Client: My target is a peptidase from Nocardiaceae: MKMFLASYRFGDHVEKFLALTGTPGRVAVIASAADGWPSAARQSAVTTELRDLRAIGFDPYELDLRSFIDRPEQLAKELDRYGTVWVRGGNTFVLRAQLSRSGADGAIARRVREGTLIYGGYSAGACVVSTTLRGIEAADDPEEVLPATGTEVAWNGLGLIDFAIVPHFGSILDDNGSGPKMVSQYQRENVPYRTLTDEQVVVIDGELPILL

The starting design is a 94-residue minibinder: GKSEQIKGAQEVVRFLMGQDAKKLTLDDLYKFAKDNPDVMKQLNLTDDDLEELLKGILAKFKLYKALGWTPKIVSQLMMDFIRNKLDEFEARKK

In silico complex, binder last:
């Protein structure tokens, strides 16, 4: 199982992402965490992700999960064209809902477990791979899900890792103190967790997660 | 590594989010730069690249605020813009 889980972009570890993927190829960019944003803001976010990945040698394309709602077989067929997915930050609950509605949650999780797909993601794109999304409501508003997707909030993650991720920890971008609130909740509830500063990443290449 | 530039960009975004976009000027951004030499050291830019960055920041910040986007979206997109420009400047070095 190969995963690169960051807080902001590649953190200070783009070389570890490249080492994980090997020769850069096609990358499916998932920006569903921004589906509740104004369309121009979402478009800017997608453009940024594509530019970043091209700059390090990938051939990126947006995989817009909205084109695959209720079409999981077509999503799976399209996903098979990629060796790597890159999942952008935004609202974790909106992302989770769109993964469910398209069937991408099961399709990605199966391929990552099998080792046929490499997972990269940051912020919401990292948080979503945990077993539970409980606690993330301190940072991301679950009430955004219904207006953005027409569906109810899901509180389960993809189940690819057995710890929660607290992104942007100690970052000046975490102005509302969501990081400490999440940590306090996880400690109180005995939920395993890892904090990530915007420079730090978790790399999984086989069995054990490595915090960098 | 890029860790110093990430920190510098974060400080610029913190400054921007405290400003009234309608009143903000390029002179205000140069004053921020003068008042915060540690941030400028973290960004590590030539005078020409700094000027290009500050002009872009002003234009983008005013646009995003005029569009009425939320502080969370504005801060994320400003961070993205600054990081993209820093990467562009690095790529120009030969």
């Amino acid at each position: 199982m190969k995963m690169f889980l960051a807080s902001y972009r590649f953190g200070d570890h783009v070389e570890k992402f490249l080492a994980l993927t090997g020769t850069p190829g096609r990358v499916a960019v998932i920006a569903s965490a921004a589906d509740g944003w104004p369309s121009a803001a979402r478009q800017s976010a997608v453009t940024t992700e594509l530019r970043d990945l091209r700059a390090i040698g990938f051939d990126p394309y947006e995989l817009d999960l909205r084109s695959f709602i209720d079409r999981p077989e077509q999503l799976a067929k399209e996903l098979d064209r990629y060796g790597t997915v890159w999942v952008r930050g935004g609202n974790t609950f909106v992302l989770r809902a769109q993964l469910s509605r398209s069937g991408a949650d099961g399709a990605i999780a199966r391929r990552v477990r099998e080792g046929t797909l490499i997972y990269g993601g940051y912020s919401a794109g990292a948080c979503v791979v945990s077993t539970t999304l409980r606690g993330i409501e301190a940072a991301d508003d679950p009430e955004e899900v219904l207006p953005a997707t027409g569906t109810e909030v899901a509180w389960n993650g993809l189940g690819l890792i057995d710890f929660a991720i607290v992104p942007h920890f100690g970052s000046i971008l975490d102005d509302n103190g969501s990081g400490p609130k999440m940590v306090s909740q996880y400690q109180r509830e005995n939920v395993p967790y890892r904090t990530l500063t915007d420079e730090q990443v978790v790399v999984i290449d086989g069995e054990l997660p490595i915090l960098l | 590594g890029k860790s110093e530039q990430i920190k510098g960009a974060q400080e610029v975004v913190r400054f921007l989010m405290g400003q009234d976009a309608k009143k903000l000027t390029l002179d205000d951004l140069y004053k921020f730069a003068k008042d915060n030499p540690d941030v400028m050291k973290q960004l590590n830019l030539t005078d020409d690249d700094l000027e290009e960055l500050l002009k872009g920041i002003l234009a983008k910040f005013k646009l995003y605020k005029a569009l009425g986007w939320t502080p969370k979206i504005v801060s994320q997109l400003m961070m993205d813009f600054i990081r993209n420009k820093l990467d562009e400047f690095e790529a120009r070095k030969k």

How does it sit?

Consultant: The structures and binding changes here are computational predictions, not observations. The binder uses mainly helices 1 and 5. On helix 1, Gln10, Glu11, Val13 and Arg14 cover the target's Ile172–Leu173 loop segment. On helix 5, Ile73 and Gln76 lie against target Trp37 and Met79 against target Tyr8, while Lys72, Asp80 and Asp87 form salt bridges with target Asp140, Arg88 and Arg9, respectively.

Client: What does D80S do?

Consultant: Besides pairing with target Arg88, Asp80 hydrogen-bonds to target Tyr8 and rests against Thr48. The mutant ranks far worse. Serine only grazes Tyr8 and Thr48, and binder Met79 loses its backbone hydrogen bond to Tyr8. The site probably needs the carboxylate's charge and reach.

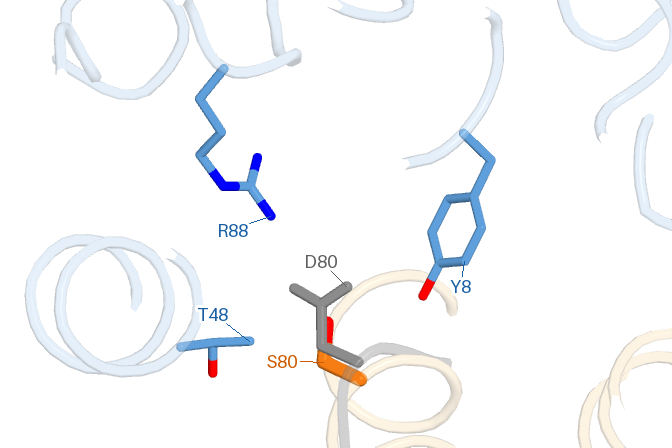
D80S beside target Tyr8, Thr48 and Arg88, with the old side chain gray, the new one orange and target residues blue. Throughout, dashed lines are the polar contacts of just the one model drawn; only those that persist from model to model count as bonds in the text.

Client: And R14W, I73Q, Q76Y and M79I together?

Consultant: Arg14 touches target Ile172, Ile73 and Gln76 share target Trp37, and Met79 meets target Tyr8 and Leu173. Predicted binding is far weaker. No reliable bound arrangement emerges, so contacts cannot tell us which substitution is responsible.

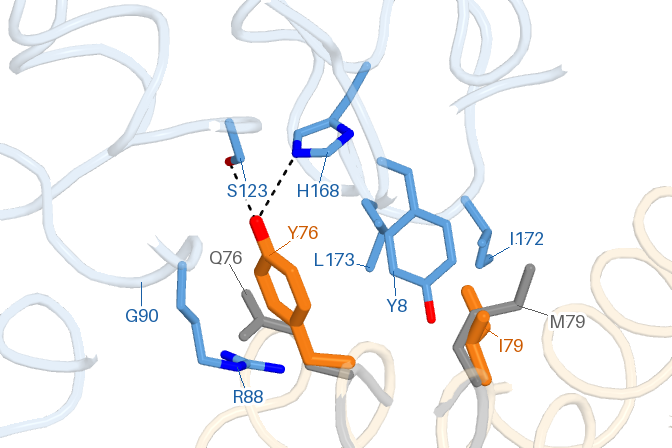
Q76Y and M79I near target Tyr8, Arg88 and Leu173.

Client: What about W69M with N84W?

Consultant: Trp69, in a binder loop, covers target Pro38, Ala40 and Ala41, while Asn84 on helix 5 only brushes the target. This ranks worse. Trp84 gains target Thr47, Thr48 and Arg51, but Met69 keeps only Ala41, and binder Asp80 loses its salt bridge. Those losses may outweigh the gains.

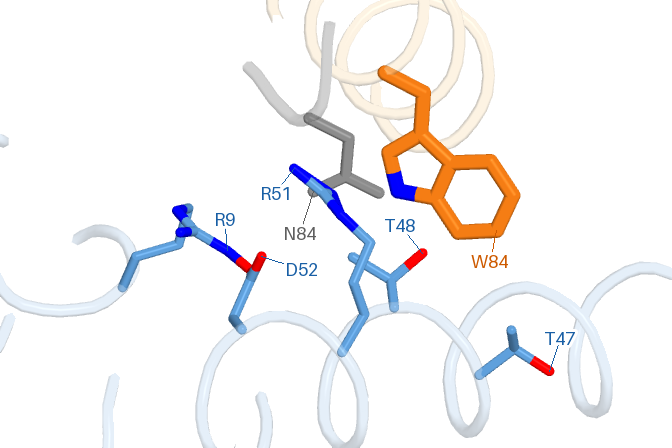
N84W near target Thr47, Thr48 and Arg51.

Client: How do Q5R and N84E fare?

Consultant: Gln5 on helix 1 has no lasting contact, and Asn84 sits loosely by target Arg51. Predicted affinity increases, making this the baseline. Glu84 forms a salt bridge with Arg51 while Arg5 stays unengaged, so the bridge plausibly helps here, though neither substitution is tested alone.

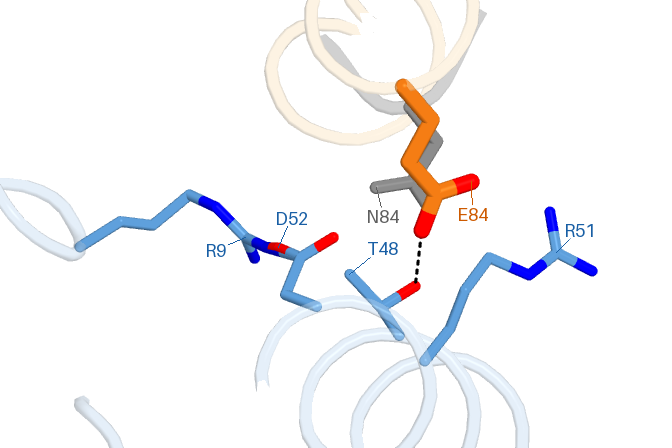
N84E among target Arg9, Thr48, Arg51 and Asp52.

Client: What happens with K2R, I6K, R83W and E88Q?

Consultant: Ile6 on helix 1 nestles against target Gly11, Asp198 and Glu199, and Arg83 on helix 5 against target Tyr8. Binder Lys2 and Glu88 make little or no contact. The mutant ranks far lower. Lys6 pairs with target Asp12, but Trp83 hardly reaches Tyr8, suggesting that its bulky ring fits poorly.

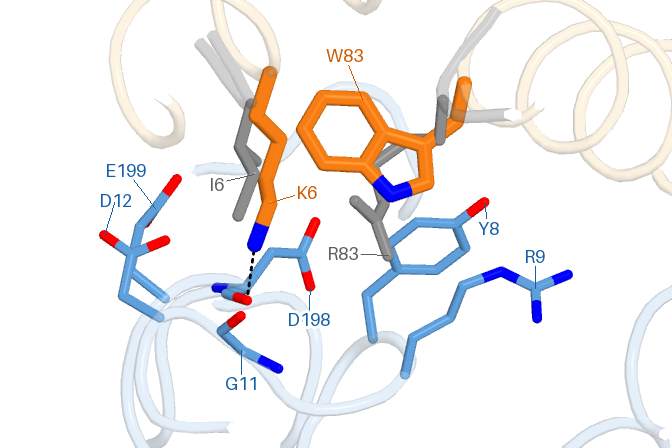
I6K and R83W with target Tyr8, Arg9, Asp12 and Asp198.

Client: And I6V, Q10R, K72R and I73K?

Consultant: Ile6 sits as before, Gln10 hydrogen-bonds to target Ser171 and Asp198, Lys72 pairs with target Asp140, and Ile73 touches target Trp37. Predicted affinity decreases sharply, and the binder cannot be placed with confidence. Trading a hydrophobic side chain for a charge beside Trp37 might contribute.

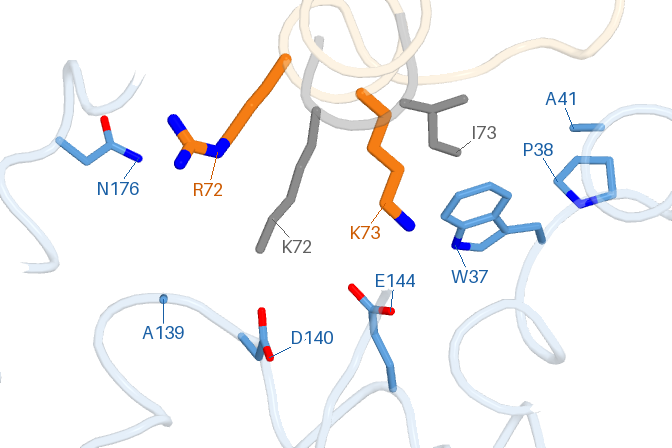
K72R and I73K near target Trp37, Ala139 and Asp140.

Client: What does S75K do alone?

Consultant: Ser75 on helix 5 just skims target Leu173. The mutant ranks better and becomes the baseline. Lysine lies along target Ile172, hydrogen-bonds to its backbone and forms a salt bridge with target Asp175. Its length apparently delivers a complementary charge to a loop that serine hardly reaches.

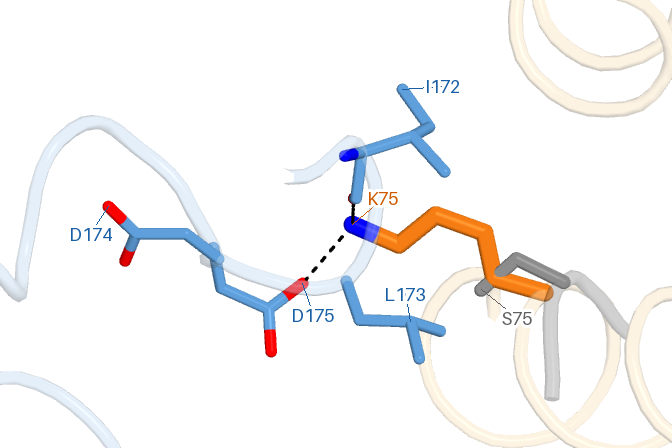
S75K beside target Ile172, Leu173 and Asp175.

Client: How about V13K, R14K, Q76D and R83Y?

Consultant: Val13 and Arg14 contact target Ile172, Gln76 target Trp37, and Arg83 target Tyr8. Predicted binding is weaker. Asp76 gains a salt bridge with target Arg88, but Lys13 shifts to target Leu173 and binder Ile6 loses some packing. Helix 1 may sit less well.

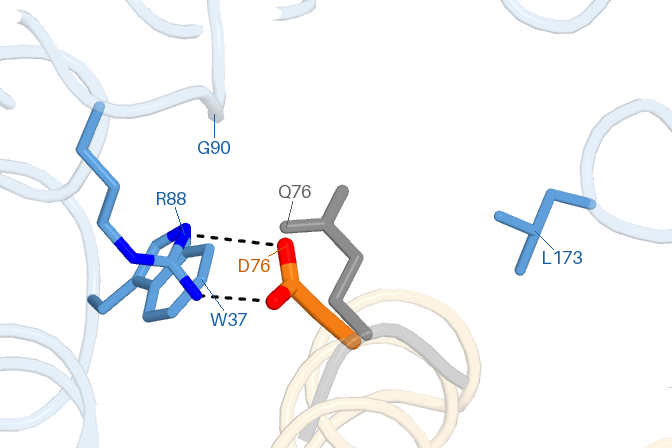
Q76D near target Trp37 and Arg88.

Client: And Q10L?

Consultant: Gln10 hydrogen-bonds to target Ser171 and Asp198. The ranking is about the same, so the baseline stays. Leucine gives up those bonds and settles against target Ile172 and Leu173, where hydrophobic contact probably compensates.

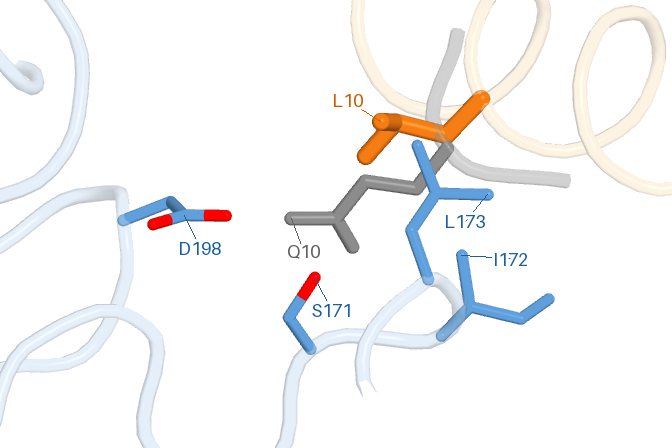
Q10L with target Ser171, Ile172, Leu173 and Asp198.

Client: What about V13W with M79F?

Consultant: Val13 touches target Ile172, and Met79 lies against target Tyr8 and Leu173. This ranks far worse. Both rings make contact, but binder Ser3 loses its hydrogen bond to target Asp12, and Ile6 leaves target Gly11 and Asp198. The added bulk may displace helix 1.

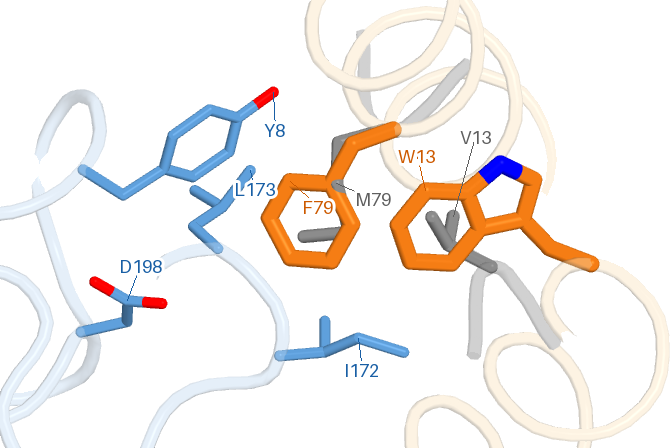
M79F and V13W near target Tyr8, Ile172 and Leu173.

Client: What does K2N do?

Consultant: Lys2, in the binder's opening loop, grazes target Asp12. Predicted affinity is essentially unchanged, and the substitution is not kept. Asn2 hydrogen-bonds to the backbone of target Gly11, but such a peripheral bond may merely replace one with water.

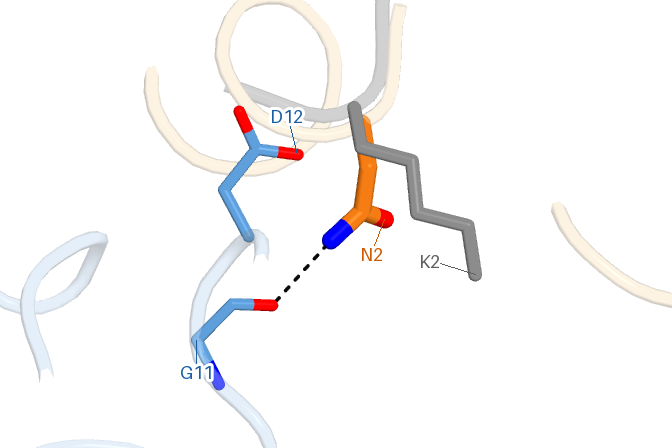
K2N beside target Gly11 and Asp12.

Client: And D80Y?

Consultant: In this baseline, Asp80 bridges target Arg9 and Arg88 and hydrogen-bonds to Tyr8. Predicted binding is much weaker, with no dependable placement of the binder. Since small serine and large tyrosine both fare badly, the missing carboxylate is the likely cause.

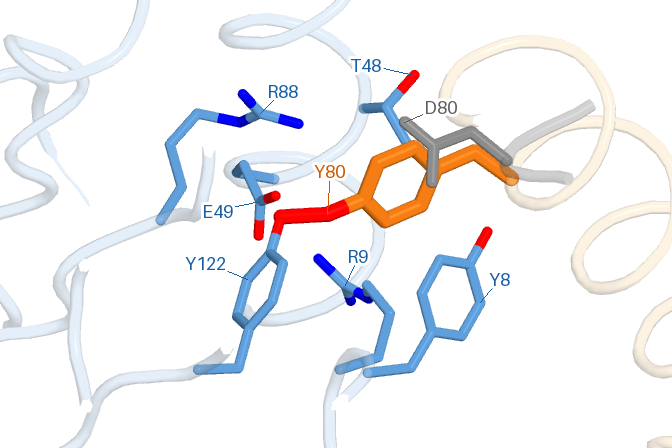
D80Y among target Tyr8, Arg9 and Arg88.

Client: How do K2H, I6R, W69D and E84T fare?

Consultant: Lys2 is peripheral, Ile6 and Trp69 cover their patches around target Gly11 and Pro38, and Glu84 engages target Thr48 and Arg51. The mutant ranks much lower. Arg6 pairs with target Asp12 and Thr84 finds new hydrogen bonds, but packing at binder positions 6 and 69 largely disappears, which probably costs more.

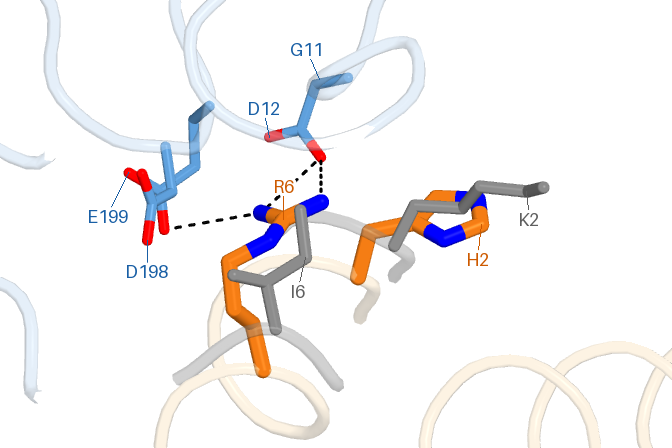
I6R and K2H near target Gly11, Asp12, Asp198 and Glu199.

Client: What about R14V with K75Q?

Consultant: Both original residues touch target Ile172, and Lys75 also bonds to its backbone and pairs with target Asp175. Predicted affinity decreases. Val14 still reaches Ile172, whereas Gln75 only leans on target Leu173. That fits a role for lysine's charge, although R14V may contribute.

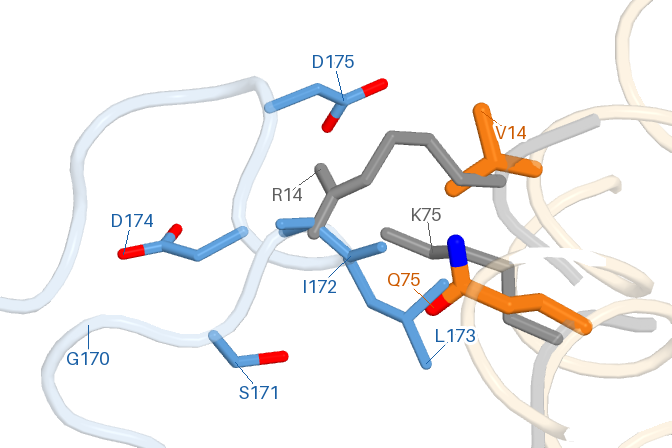
K75Q and R14V beside target Ile172, Leu173 and Asp175.

Client: And I6K, K72F, I73L and D80H?

Consultant: Ile6 and Ile73 provide packing, while Lys72 pairs with target Asp140 and Asp80 with target Arg9 and Arg88. This ranks far worse, and no trustworthy complex emerges. Removing both charges is a likely reason, consistent with the other Asp80 substitutions.

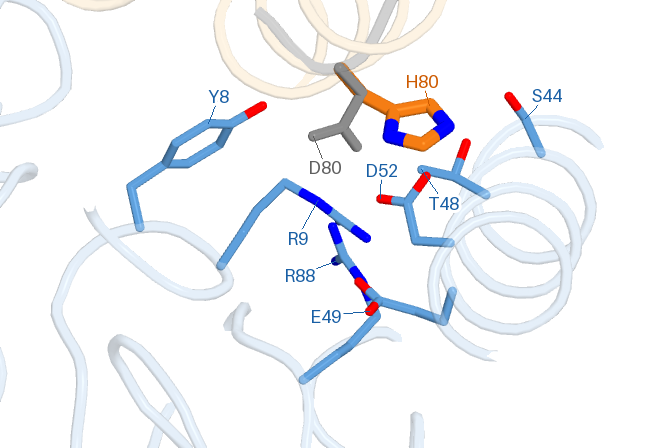
D80H, laid onto the earlier design's pose, near target Tyr8, Arg9 and Arg88.

Client: What happens with Q10D, R83M, E84N and K94Q?

Consultant: Gln10 bonds to target Ser171 and Asp198, Arg83 touches target Tyr8, Glu84 pairs with target Arg51, and the binder's terminal Lys94 is unengaged. Predicted binding is stronger, so this becomes the baseline. Asp10 hydrogen-bonds to Ser171 and the target's Ile172 backbone, despite the nearby negative Asp198. Met83 lies against target Tyr8 and Arg9, Asn84 bonds to target Asp52, and binder Asp87 regains its bridge to Arg9. Removing a positive charge beside Arg9 may help, but no substitution is isolated.

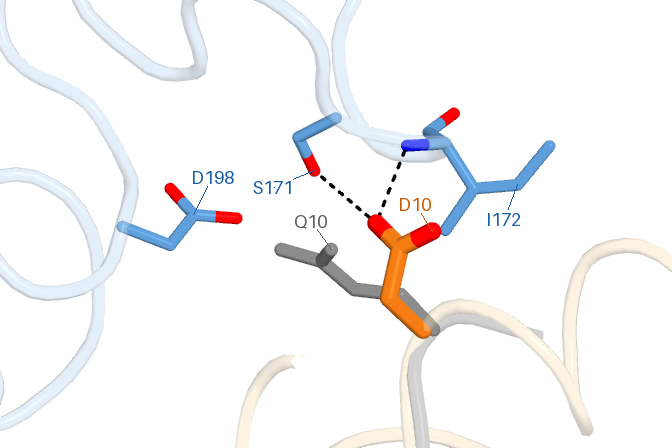
Q10D with target Ser171, Ile172 and Asp198.

Client: And E88A?

Consultant: Glu88 on helix 5 now forms a salt bridge with target Arg51. The mutant ranks about level and is not kept. Alanine makes no lasting contact, suggesting that this bridge adds little.

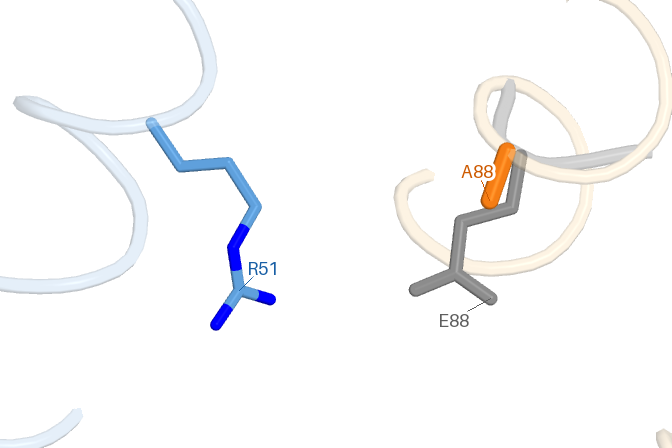
E88A beside target Arg51.

Client: Which design ranks highest overall?

Consultant: The one carrying Q5R, Q10D, S75K, R83M and K94Q, with position 84 back to asparagine. It ranks far better than the start, with a confidently predicted interface: GKSERIKGADEVVRFLMGQDAKKLTLDDLYKFAKDNPDVMKQLNLTDDDLEELLKGILAKFKLYKALGWTPKIVKQLMMDFIMNKLDEFEARKQ

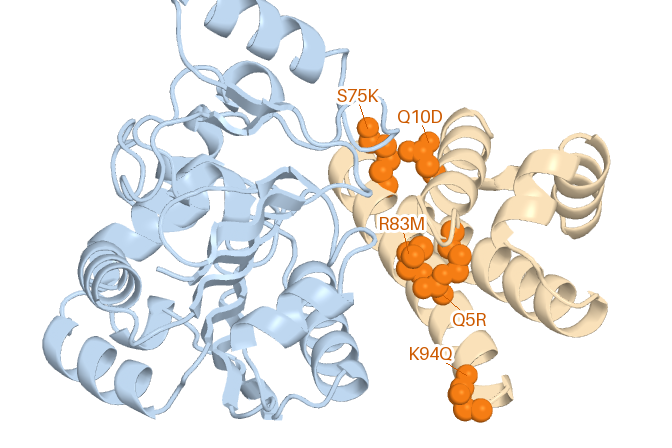
The final complex, with the target pale blue, the binder pale orange and side chains that differ from the start as orange spheres.

Client: What does this target want from a binder?

Consultant: The predictions favor matched charges along helix 5. The clearest evidence supports Asp80, facing target Tyr8 and Arg88, and Lys75, reaching target Asp175. Combined substitutions suggest, less firmly, keeping Lys72 opposite target Asp140, the broad Trp69 ring over target Pro38, and nonpolar packing from Ile6, Val13, Ile73, Met79 and Met83. Binder position 10 accepts either hydrogen bonding or hydrophobic contact with the target's Ile172 loop, position 84 accommodates glutamate or asparagine, and positions 2 and 88 tolerate the single changes tried.

The predictions argue against replacing Asp80. Mutants with aromatic rings at binder positions 13, 79 or 83, or charges at 6, 69 or 73, also rank lower, though always alongside other changes. New salt bridges appear most useful when the existing packing survives.